# Antibody substitutions at the surface of ribonuclease Z

The target, ribonuclease Z from Oscillospiraceae (possibly one domain of it): MNLIVVLDDRNGMLFNHRRQSRDRVLTDRILEISGGKLTVDSYTAELFDKTSADLQICANPLLTAKQGDWCFLETLSPAPVVQKIEKLVVYRWNRIYPSDLKFDLDLSVMKQISTTDFAGFSHEKITEEVYLP

The starting antibody Fv: VH: QVQLVQSGAEVKKPGSSVKVSCKASGYTISDKLLHWVRQAPGQGLEWIGWIFSKYGATEYNEKFKGKATITADESTNTAYMELSSLRSEDTAVYYCAREDSPRPLYYWGQGTLVTVSS VL: DIQMTQSPSTLSASVGDRVTITCRSSQSLLFLDGNNFLEWYQQKPGKAPKLLIYKASTLQSGVPARFSGSGSGTEFTLTISSLQPDDFATYYCFQSLDEPLTFGQGTKVEVK

Computed backbone of the complex, before any changes:
């Protein structure tokens, strides 16, 4: 699977069952890179207009996503399925938020193949980083 | 015993600004999310935003971006909310409220009435 | 944004009545851990809101047992089993699942 996550500066993903932030420029970018096809849980599905995205909505996207699928993950640690990752796309808020769920993969053992900064709608700078195992 | 004590009522003219304070006791203000909520006279409650000063983090309801600015002073254990370019529809009681996970908006200040009139 | 709709807007009742207030959300408030992030607040004139119920059905410590919350997903209910004089107030539902955090418009419970 191709995995998408959004992290704060301390690799935080979630706080008090809520996403740390949201940005419609980022959600549009996620649809662009995934070709409009995403495997997501029901919480994450609410970020997208179902008329503009082909969503596979499931309880655990990490278990449901197949080879070549794009998975956008906000609510779970991907560590149990690290061997399934074909491509990892990390978006960075360039902020520190409160967090009670951390992204726990060691990026130093992955090959970073690109980094791109862009302006969000409500964020001055969002960074896209692409990794291969 | 957590307490949130807010500054007194304010009467302001349109176009001016106001800064409401929320002094915390019984905890360190940087350790918890602190929210601001408003209530126009005879109306319901609206969430404005929060600050988590430990991380320098704020989030705002889009409706109040550009209107409200939330800050904190850790040396005085006090949070602030500033309202700019005041209009009559900004007349409301403004509350600070602290999150106490898993309970959102658990400890409340007594409220601050801001009246905007010509 | 998650819209919260309460009914009724105003409710006239007598001491001893069973009171039921409903709250509907535009999106499911059921999180993946099985919790519904829906709260109920009580507010009296000139006072800050007071938490009654969190996670849809968990009674806050010190709140009388005549208060209960039920429901899941998009439909929730606050029940007062036998209304007491202290219960004449305005009640708000509130969702704490996603930002912006949003309140229902309120339900005023007043003496008949």
């Amino acid at each position: 699977m191709n995995l998408i996550v959004v992290l704060d500066d301390r690799n935080g993903m979630l706080f008090n069952h809520r996403r740390q932030s949201r940005d419609r420029v980022l959600t549009d970018r996620i649809l662009e890179i995934s070709g409009g096809k995403l495997t997501v849980d029901s919480y994450t599905a609410e970020l997208f207009d179902k008329t503009s995205a082909d969503l596979q909505i499931c309880a655990n996207p990490l278990l449901t996503a197949k080879q070549g699928d794009w998975c956008f993950l906000e609510t779970l640690s991907p560590a149990p399925v690290v061997q399934k990752i074909e491509k990892l796309v990390v978006y960075r808020w360039n902020r520190i938020y409160p967090s009670d769920l951390k992204f726990d993969l060691d990026l130093s053992v992955m090959k970073q193949i690109s980094t791109t900064d862009f302006a969000g709608f409500s964020h001055e700078k969002i960074t896209e980083e692409v990794y291969l195992p | 015993q957590v307490q949130l004590v807010q500054s007194g009522a304010e009467v302001k003219k349109p176009g001016s600004s106001v800064k409401v304070s929320c002094k915390a006791s019984g905890y360190t203000i940087s350790d918890k999310l602190l929210h601001w909520v408003r209530q126009a006279p005879g109306q319901g409650l609206e969430w404005i935003g929060w600050i988590f000063s430990k991380y320098g983090a704020t989030e705002y309801n889009e409706k109040f971006k550009g209107k409200a600015t939330i800050t904190a002073d850790e040396s005085t254990n006090t949070a602030y909310m500033e309202l700019s370019s005041l209009r009559s529809e900004d007349t409301a009681v403004y509350y600070c409220a602290r999150e106490d996970s898993p309970r959102p908006l658990y400890y409340w200040g007594q409220g601050t009435l801001v009246t905007v009139s010509s | 944004d998650i819209q919260m709709t309460q009914s009724p807007s105003t409710l006239s009742a007598s001491v001893g009545d069973r009171v039921t207030i409903t709250c509907r959300s535009s999106q499911s408030l059921l999180f993946l851990d099985g919790n519904n992030f829906l709260e109920w607040y009580q507010q009296k004139p000139g006072k800050a809101p007071k938490l009654l119920i969190y996670k849809a059905s968990t009674l806050q410590s010190g709140v009388p047992a005549r208060f209960s919350g039920s429901g899941s997903g998009t439909e929730f209910t606050l029940t007062i089993s036998s209304l007491q004089p202290d219960d004449f107030a305005t009640y708000y539902c509130f969702q704490s699942l996603d930002e912006p955090l949003t309140f229902g418009q309120g339900t005023k419970v007043e003496v008949k």

All structures and outcomes here were predicted by a model, and none was measured. Residues are numbered sequentially along each chain, and antibody residues are marked heavy or light.

The site was mostly loops, centered on the target's arginine-rich stretch from F15 to R22. The heavy chain covered target I96, Y97 and P98, while the light chain reached helical Y43 and E46 and loop residue T75. Each variant was compared with the reference, the best design so far, initially the starting Fv.

## Variant 1: light L32I

Light L32I ranked worse and was dropped. In CDR-L1, leucine had rested against target T75, whereas isoleucine met D41 and L76. Branching closer to the backbone may have fitted less well in this setting.

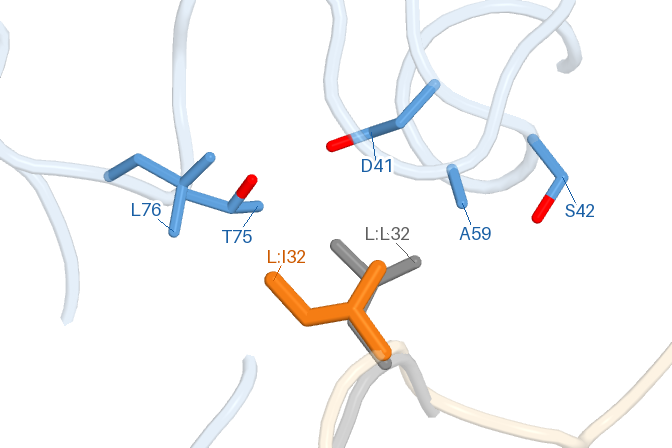
Light L32I near target D41, T75 and L76, with the old side chain gray, the new one orange and the target blue. Dashes in these pictures mark polar contacts in a single prediction; the discussion ignores those that don't recur across predictions.

## Variant 2: heavy A57P + heavy S101N + light F37R + light L97N

This combination was predicted to bind far worse and was discarded. Heavy A57 had contacted target Y97, heavy S101 had hydrogen-bonded to N16, and light F37 and L97 had lain against H17 and Y43, respectively. The model could not place the variant reliably. Losing nonpolar surface or stiffening CDR-H2 with proline could each have contributed.

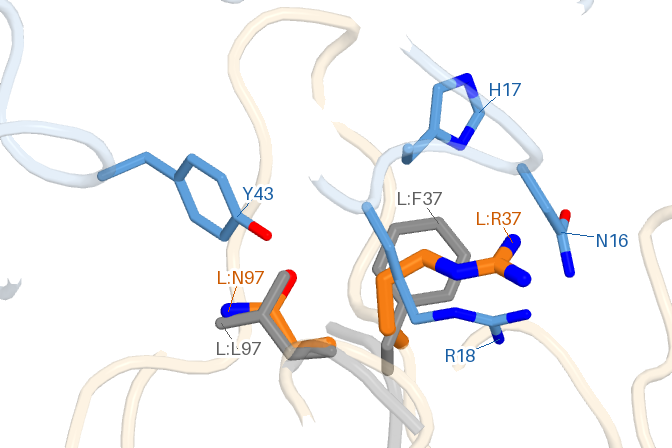
Light L97N and F37R near target N16, H17, R18 and Y43.

## Variant 3: light F31N

Light F31N was far less likely to bind, by the model, so phenylalanine stayed. Its CDR-L1 ring had nestled among target H17, Y43 and T75, and with asparagine no dependable complex emerged. A small polar amide probably could not replace that broad hydrophobic contact.

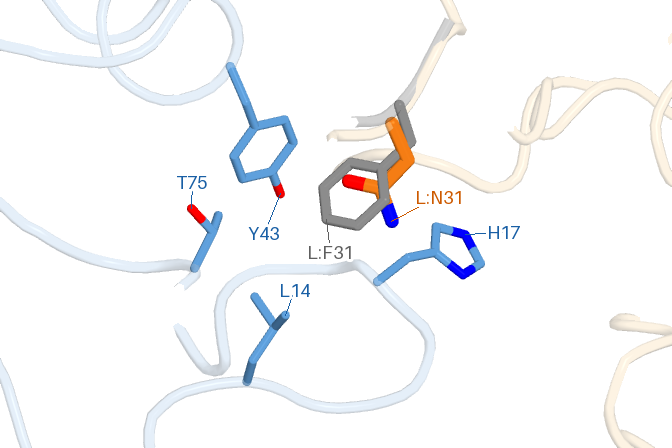
Light F31N, overlaid on the reference pose, near target L14, H17, Y43 and T75.

## Variant 4: heavy Y55E + light D98E

The pair ranked far worse and was rejected. Heavy Y55 in CDR-H2 had spanned target R10, I96, Y97 and P98. Light D98 in CDR-L3 had formed salt bridges with R19 and R22 and a hydrogen bond to Y43. The variant's orientation was uncertain, and either the lost ring or the longer acid could have been responsible.

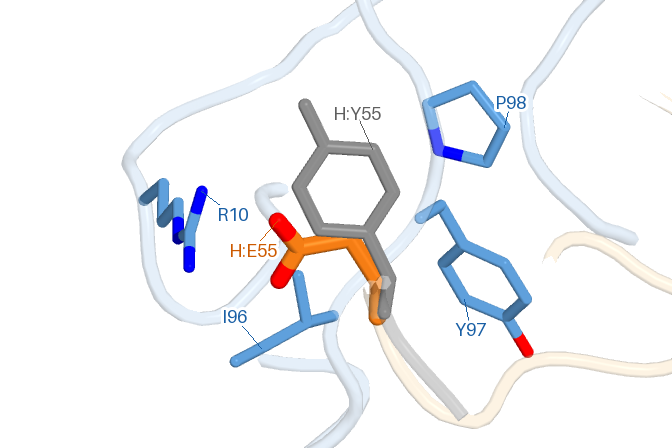
Heavy Y55E, overlaid on the reference pose, near target R10, I96, Y97 and P98.

## Variant 5: light E99Q

Light E99Q was expected to enhance affinity and became the reference. Both residues used their CDR-L3 backbone to hydrogen-bond with target R22, so the contact changes lay elsewhere. Heavy Y55 gained a hydrogen bond to R10, light D33 to H17, and the light L97 backbone to Y43. Light S96 lost its bond to H17, and light D98 left Y43. The contacts did not make clear why removing a negative charge helped beside so many arginines.

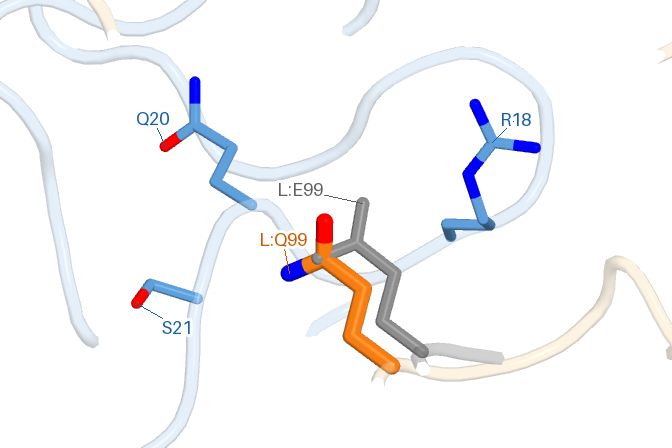
Light E99Q near target R18, Q20 and S21.

## Variant 6: heavy L33A + light L32S + light D98I + light Q99E

These substitutions were predicted to bind far worse and were not kept. They shortened heavy L33, which had touched target F15, and light L32, now against D41, Y43 and T75. They also removed the light D98 charge that paired with R19 and R22 and undid the previous gain. With no trustworthy structure, the cost could not be apportioned.

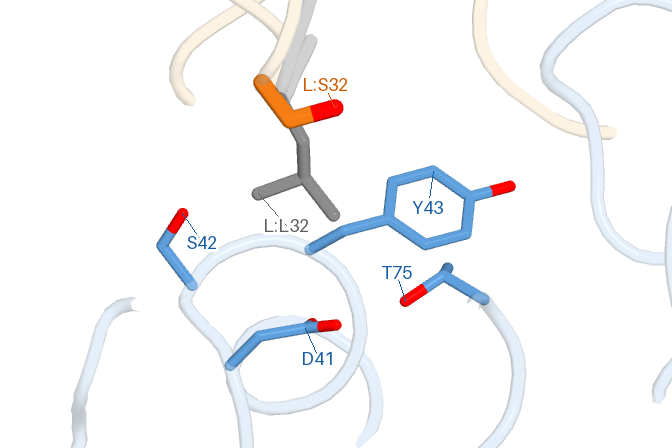
Light L32S, overlaid on the reference pose, near target D41, S42, Y43 and T75.

## Variant 7: heavy Y55R + light D98G

This variant ranked far worse, leaving the reference unchanged. The model found no convincing way to dock it. Arginine put a positive charge where heavy Y55 had bonded to target R10, and glycine removed the acid facing R19 and R22. Both plausibly clashed with the needs of a basic surface.

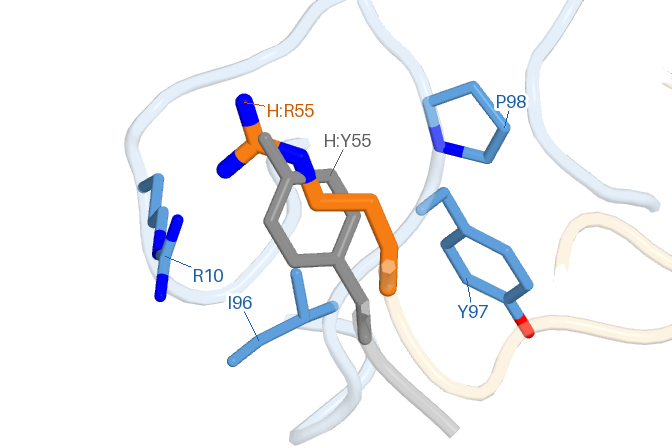
Heavy Y55R near target R10, I96, Y97 and P98.

## Variant 8: heavy S101F + light F37Y

Together these were more likely to bind, by the model, and the variant became the reference. In CDR-H3, heavy F101 traded serine's hydrogen bond to target N16 for packing across N16 and H17. Light Y37 stayed against H17, as phenylalanine had. Light S96 regained its backbone bond to H17, while light D33 lost its bond there. Fuller coverage of the histidine may have helped, though neither substitution could be credited alone.

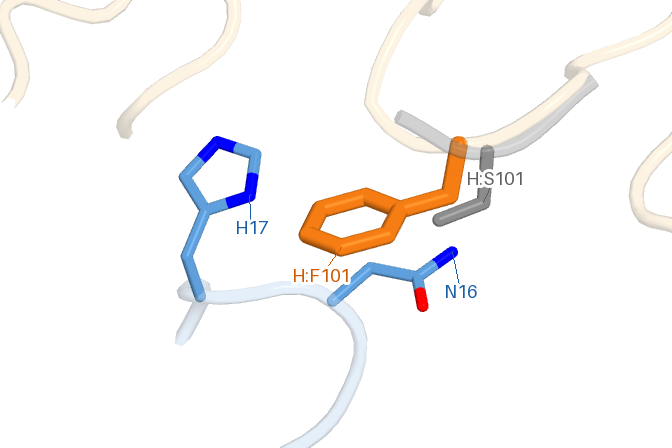
Heavy S101F near target N16 and H17.

## Variant 9: heavy I29F + light S28L + light L32I + light Q99Y

The set was predicted to bind better and was carried forward as the reference. Light Y99 lay against target R18 and S21, which glutamine had at most brushed; an aromatic face can suit arginine's flat guanidinium group. Light I32 kept D41 and T75 but gave up Y43. Light L28 only grazed E46, and heavy position 29 made no lasting contact before or after.

Elsewhere, light D33 and Y37 gained hydrogen bonds to target H17, while heavy E59 lost R95 and Y97. Light L32I, unfavorable alone, was thus either tolerated here or outweighed.

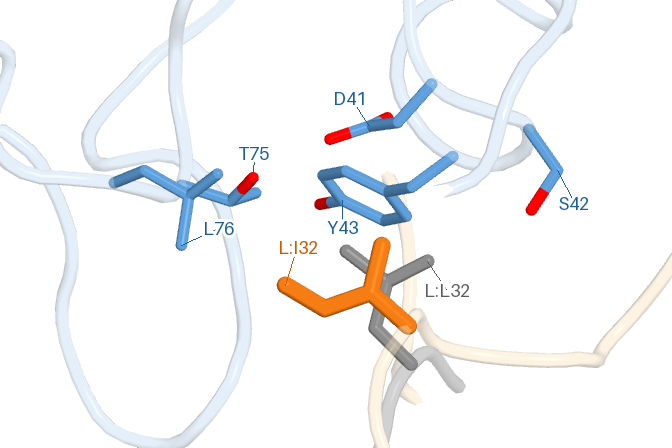
Light L32I near target D41, S42, Y43, T75 and L76.

## Variant 10: light L28S + light I32L + light Y37F + light L97H

This variant ranked about the same and was not adopted. Light L32 recovered target Y43, light F37 packed against H17 without a hydrogen bond, and light H97 preserved leucine's packing and backbone bond to Y43. Light S28 made no lasting contact, light Q27 left E46, and light F31 left T75. Unless effects cancelled, the previous gain owed little to light L28 or I32, leaving light Y99 and heavy F29 as candidates.

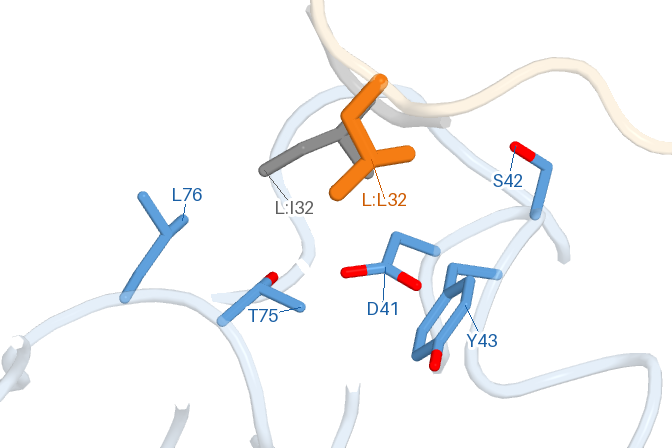
Light I32L near target D41, S42, Y43, T75 and L76.

## Variant 11: light L30I

Light L30I left predicted binding essentially unchanged, so leucine remained. It had only skimmed target S42, and isoleucine made no persistent contact, although neighboring light F31 picked up L14. This CDR-L1 side chain seemed peripheral.

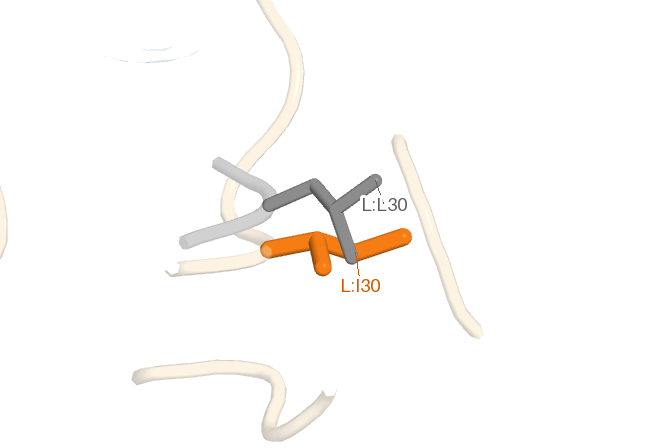
Light L30I, with no target residue close enough to be drawn.

## Variant 12: light Y37L

Light Y37L ranked level with the reference, which was retained. Tyrosine's hydrogen bond to target H17 disappeared, and leucine scarcely reached that residue. The bond apparently added little, perhaps because other side chains already surrounded the histidine.

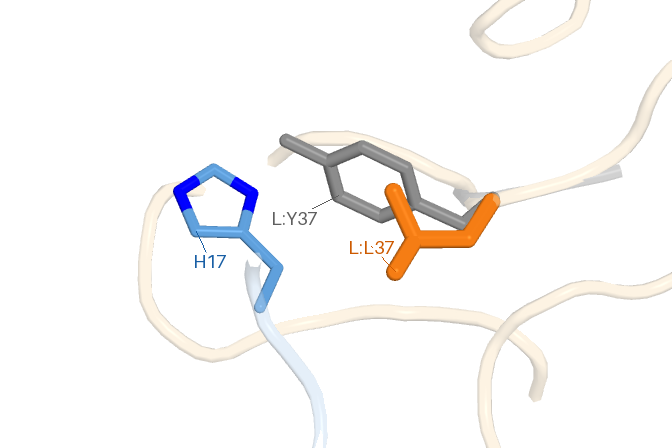
Light Y37L near target H17.

## Variant 13: heavy F52I + heavy E99K + light D33Q + light D98T

The combination was expected to reduce affinity sharply and was discarded. Heavy E99 in CDR-H3 had bonded to target N16 and paired with R18, so lysine likely introduced repulsion. Also replaced were the heavy F52 ring on P98 and the light D33 and D98 acids facing H17 and R19/R22. No reliable arrangement was found, and no single cause was isolated.

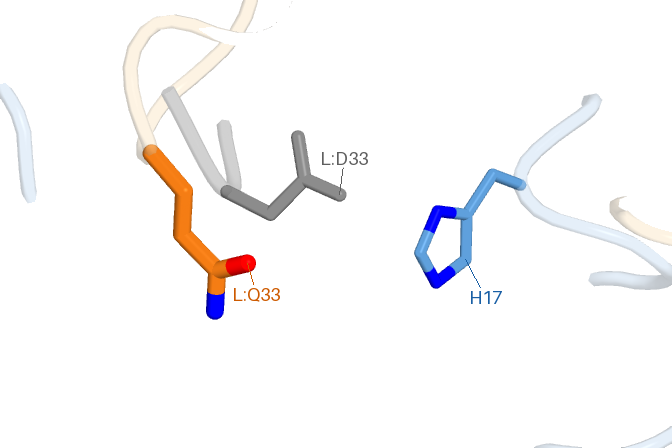
Light D33Q, overlaid on the reference pose, near target H17.

## Variant 14: heavy F101S

Heavy F101S was about equally likely to bind, by the model, and phenylalanine was kept. Serine still touched target N16 but not H17. Light D33 lost its hydrogen bond to H17, while heavy E62 gained a salt bridge with R24 and heavy E99 packed against N16. The ring therefore seemed dispensable in this background, despite having arrived in an improved variant.

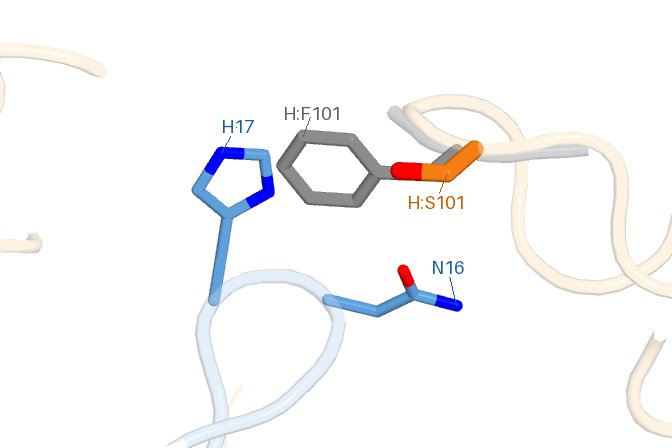
Heavy F101S near target N16 and H17.

## Variant 15: heavy Y55V + light Q27Y + light F31S + light D33L

This set ranked far worse and was dropped. Heavy V55 kept target I96 and Y97 but lost R10 and P98, and light S31 held none of phenylalanine's contacts. Light L33 touched H17 without a hydrogen bond, light Y99 left R18, and light D98 came near the like-charged E46. New hydrogen bonds from light Y27 to the S42 and E46 backbone did not compensate, plausibly because the lost rings mattered more.

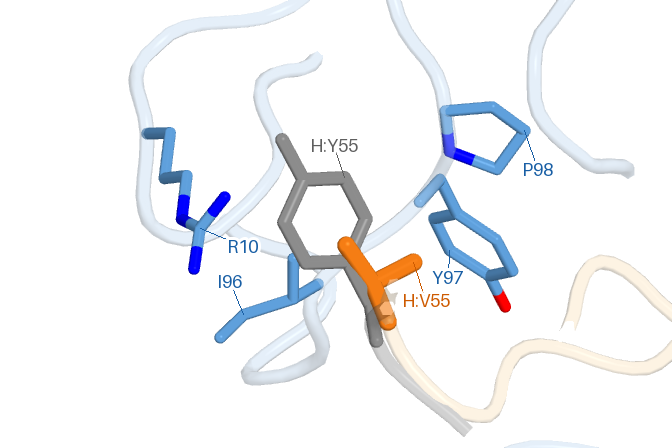
Heavy Y55V near target R10, I96, Y97 and P98.

## Variant 16: heavy W50G + light L28R + light F31D + light I32N

The variant was predicted to bind far worse and was rejected. Glycine removed the heavy W50 ring from target P98, and light D31 retained only marginal contact with H17. Light R28 found no steady partner, and light Y37 lost its bond to H17. Light N32 hydrogen-bonded to D41 and T75, and heavy F52 reached F15, but these gains apparently could not offset the lost aromatic packing.

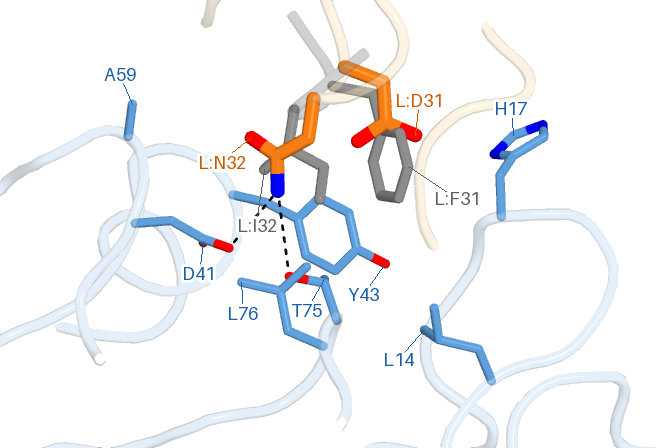
Light I32N and F31D near target H17, D41, Y43 and T75.

## The final design

The best design was variant 9: VH: QVQLVQSGAEVKKPGSSVKVSCKASGYTFSDKLLHWVRQAPGQGLEWIGWIFSKYGATEYNEKFKGKATITADESTNTAYMELSSLRSEDTAVYYCAREDFPRPLYYWGQGTLVTVSS VL: DIQMTQSPSTLSASVGDRVTITCRSSQLLLFIDGNNYLEWYQQKPGKAPKLLIYKASTLQSGVPARFSGSGSGTEFTLTISSLQPDDFATYYCFQSLDYPLTFGQGTKVEVK

It carried heavy I29F + S101F and light S28L + L32I + F37Y + E99Y. It ranked far better than the start, and the model was confident of its interface.

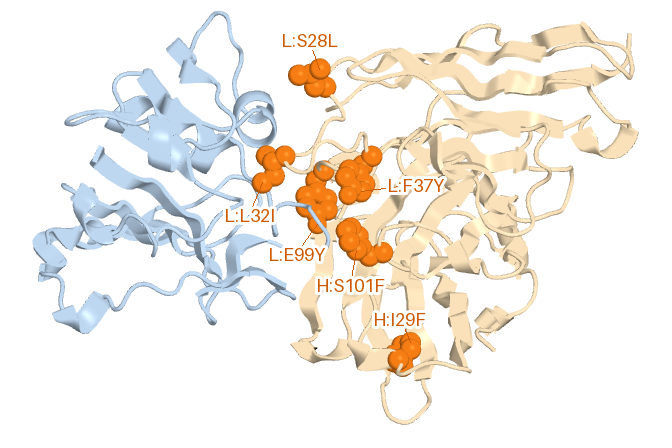
The final complex, with the target pale blue, the antibody pale orange and side chains that differ from the start as orange spheres.

## What this target wants

The predictions favored aromatic packing on either side of the target's basic loop. Light F31, against target H17, Y43 and T75, had the clearest support. Heavy Y55, W50 and F52 covered the patch around P98, while heavy E99 and light D98 supplied acids for R18 and R19/R22. Replacing any of these last five accompanied a large predicted loss, though always alongside other substitutions.

At light 99, the model preferred glutamine to glutamate, and the best design had tyrosine against target R18 and S21. Light 30, light 37 and heavy 101 tolerated the single substitutions tried, while light 32 appeared to depend on context. The predictions argued against shrinking the central rings, trading them for polar groups, or removing the acids paired with the target's arginines.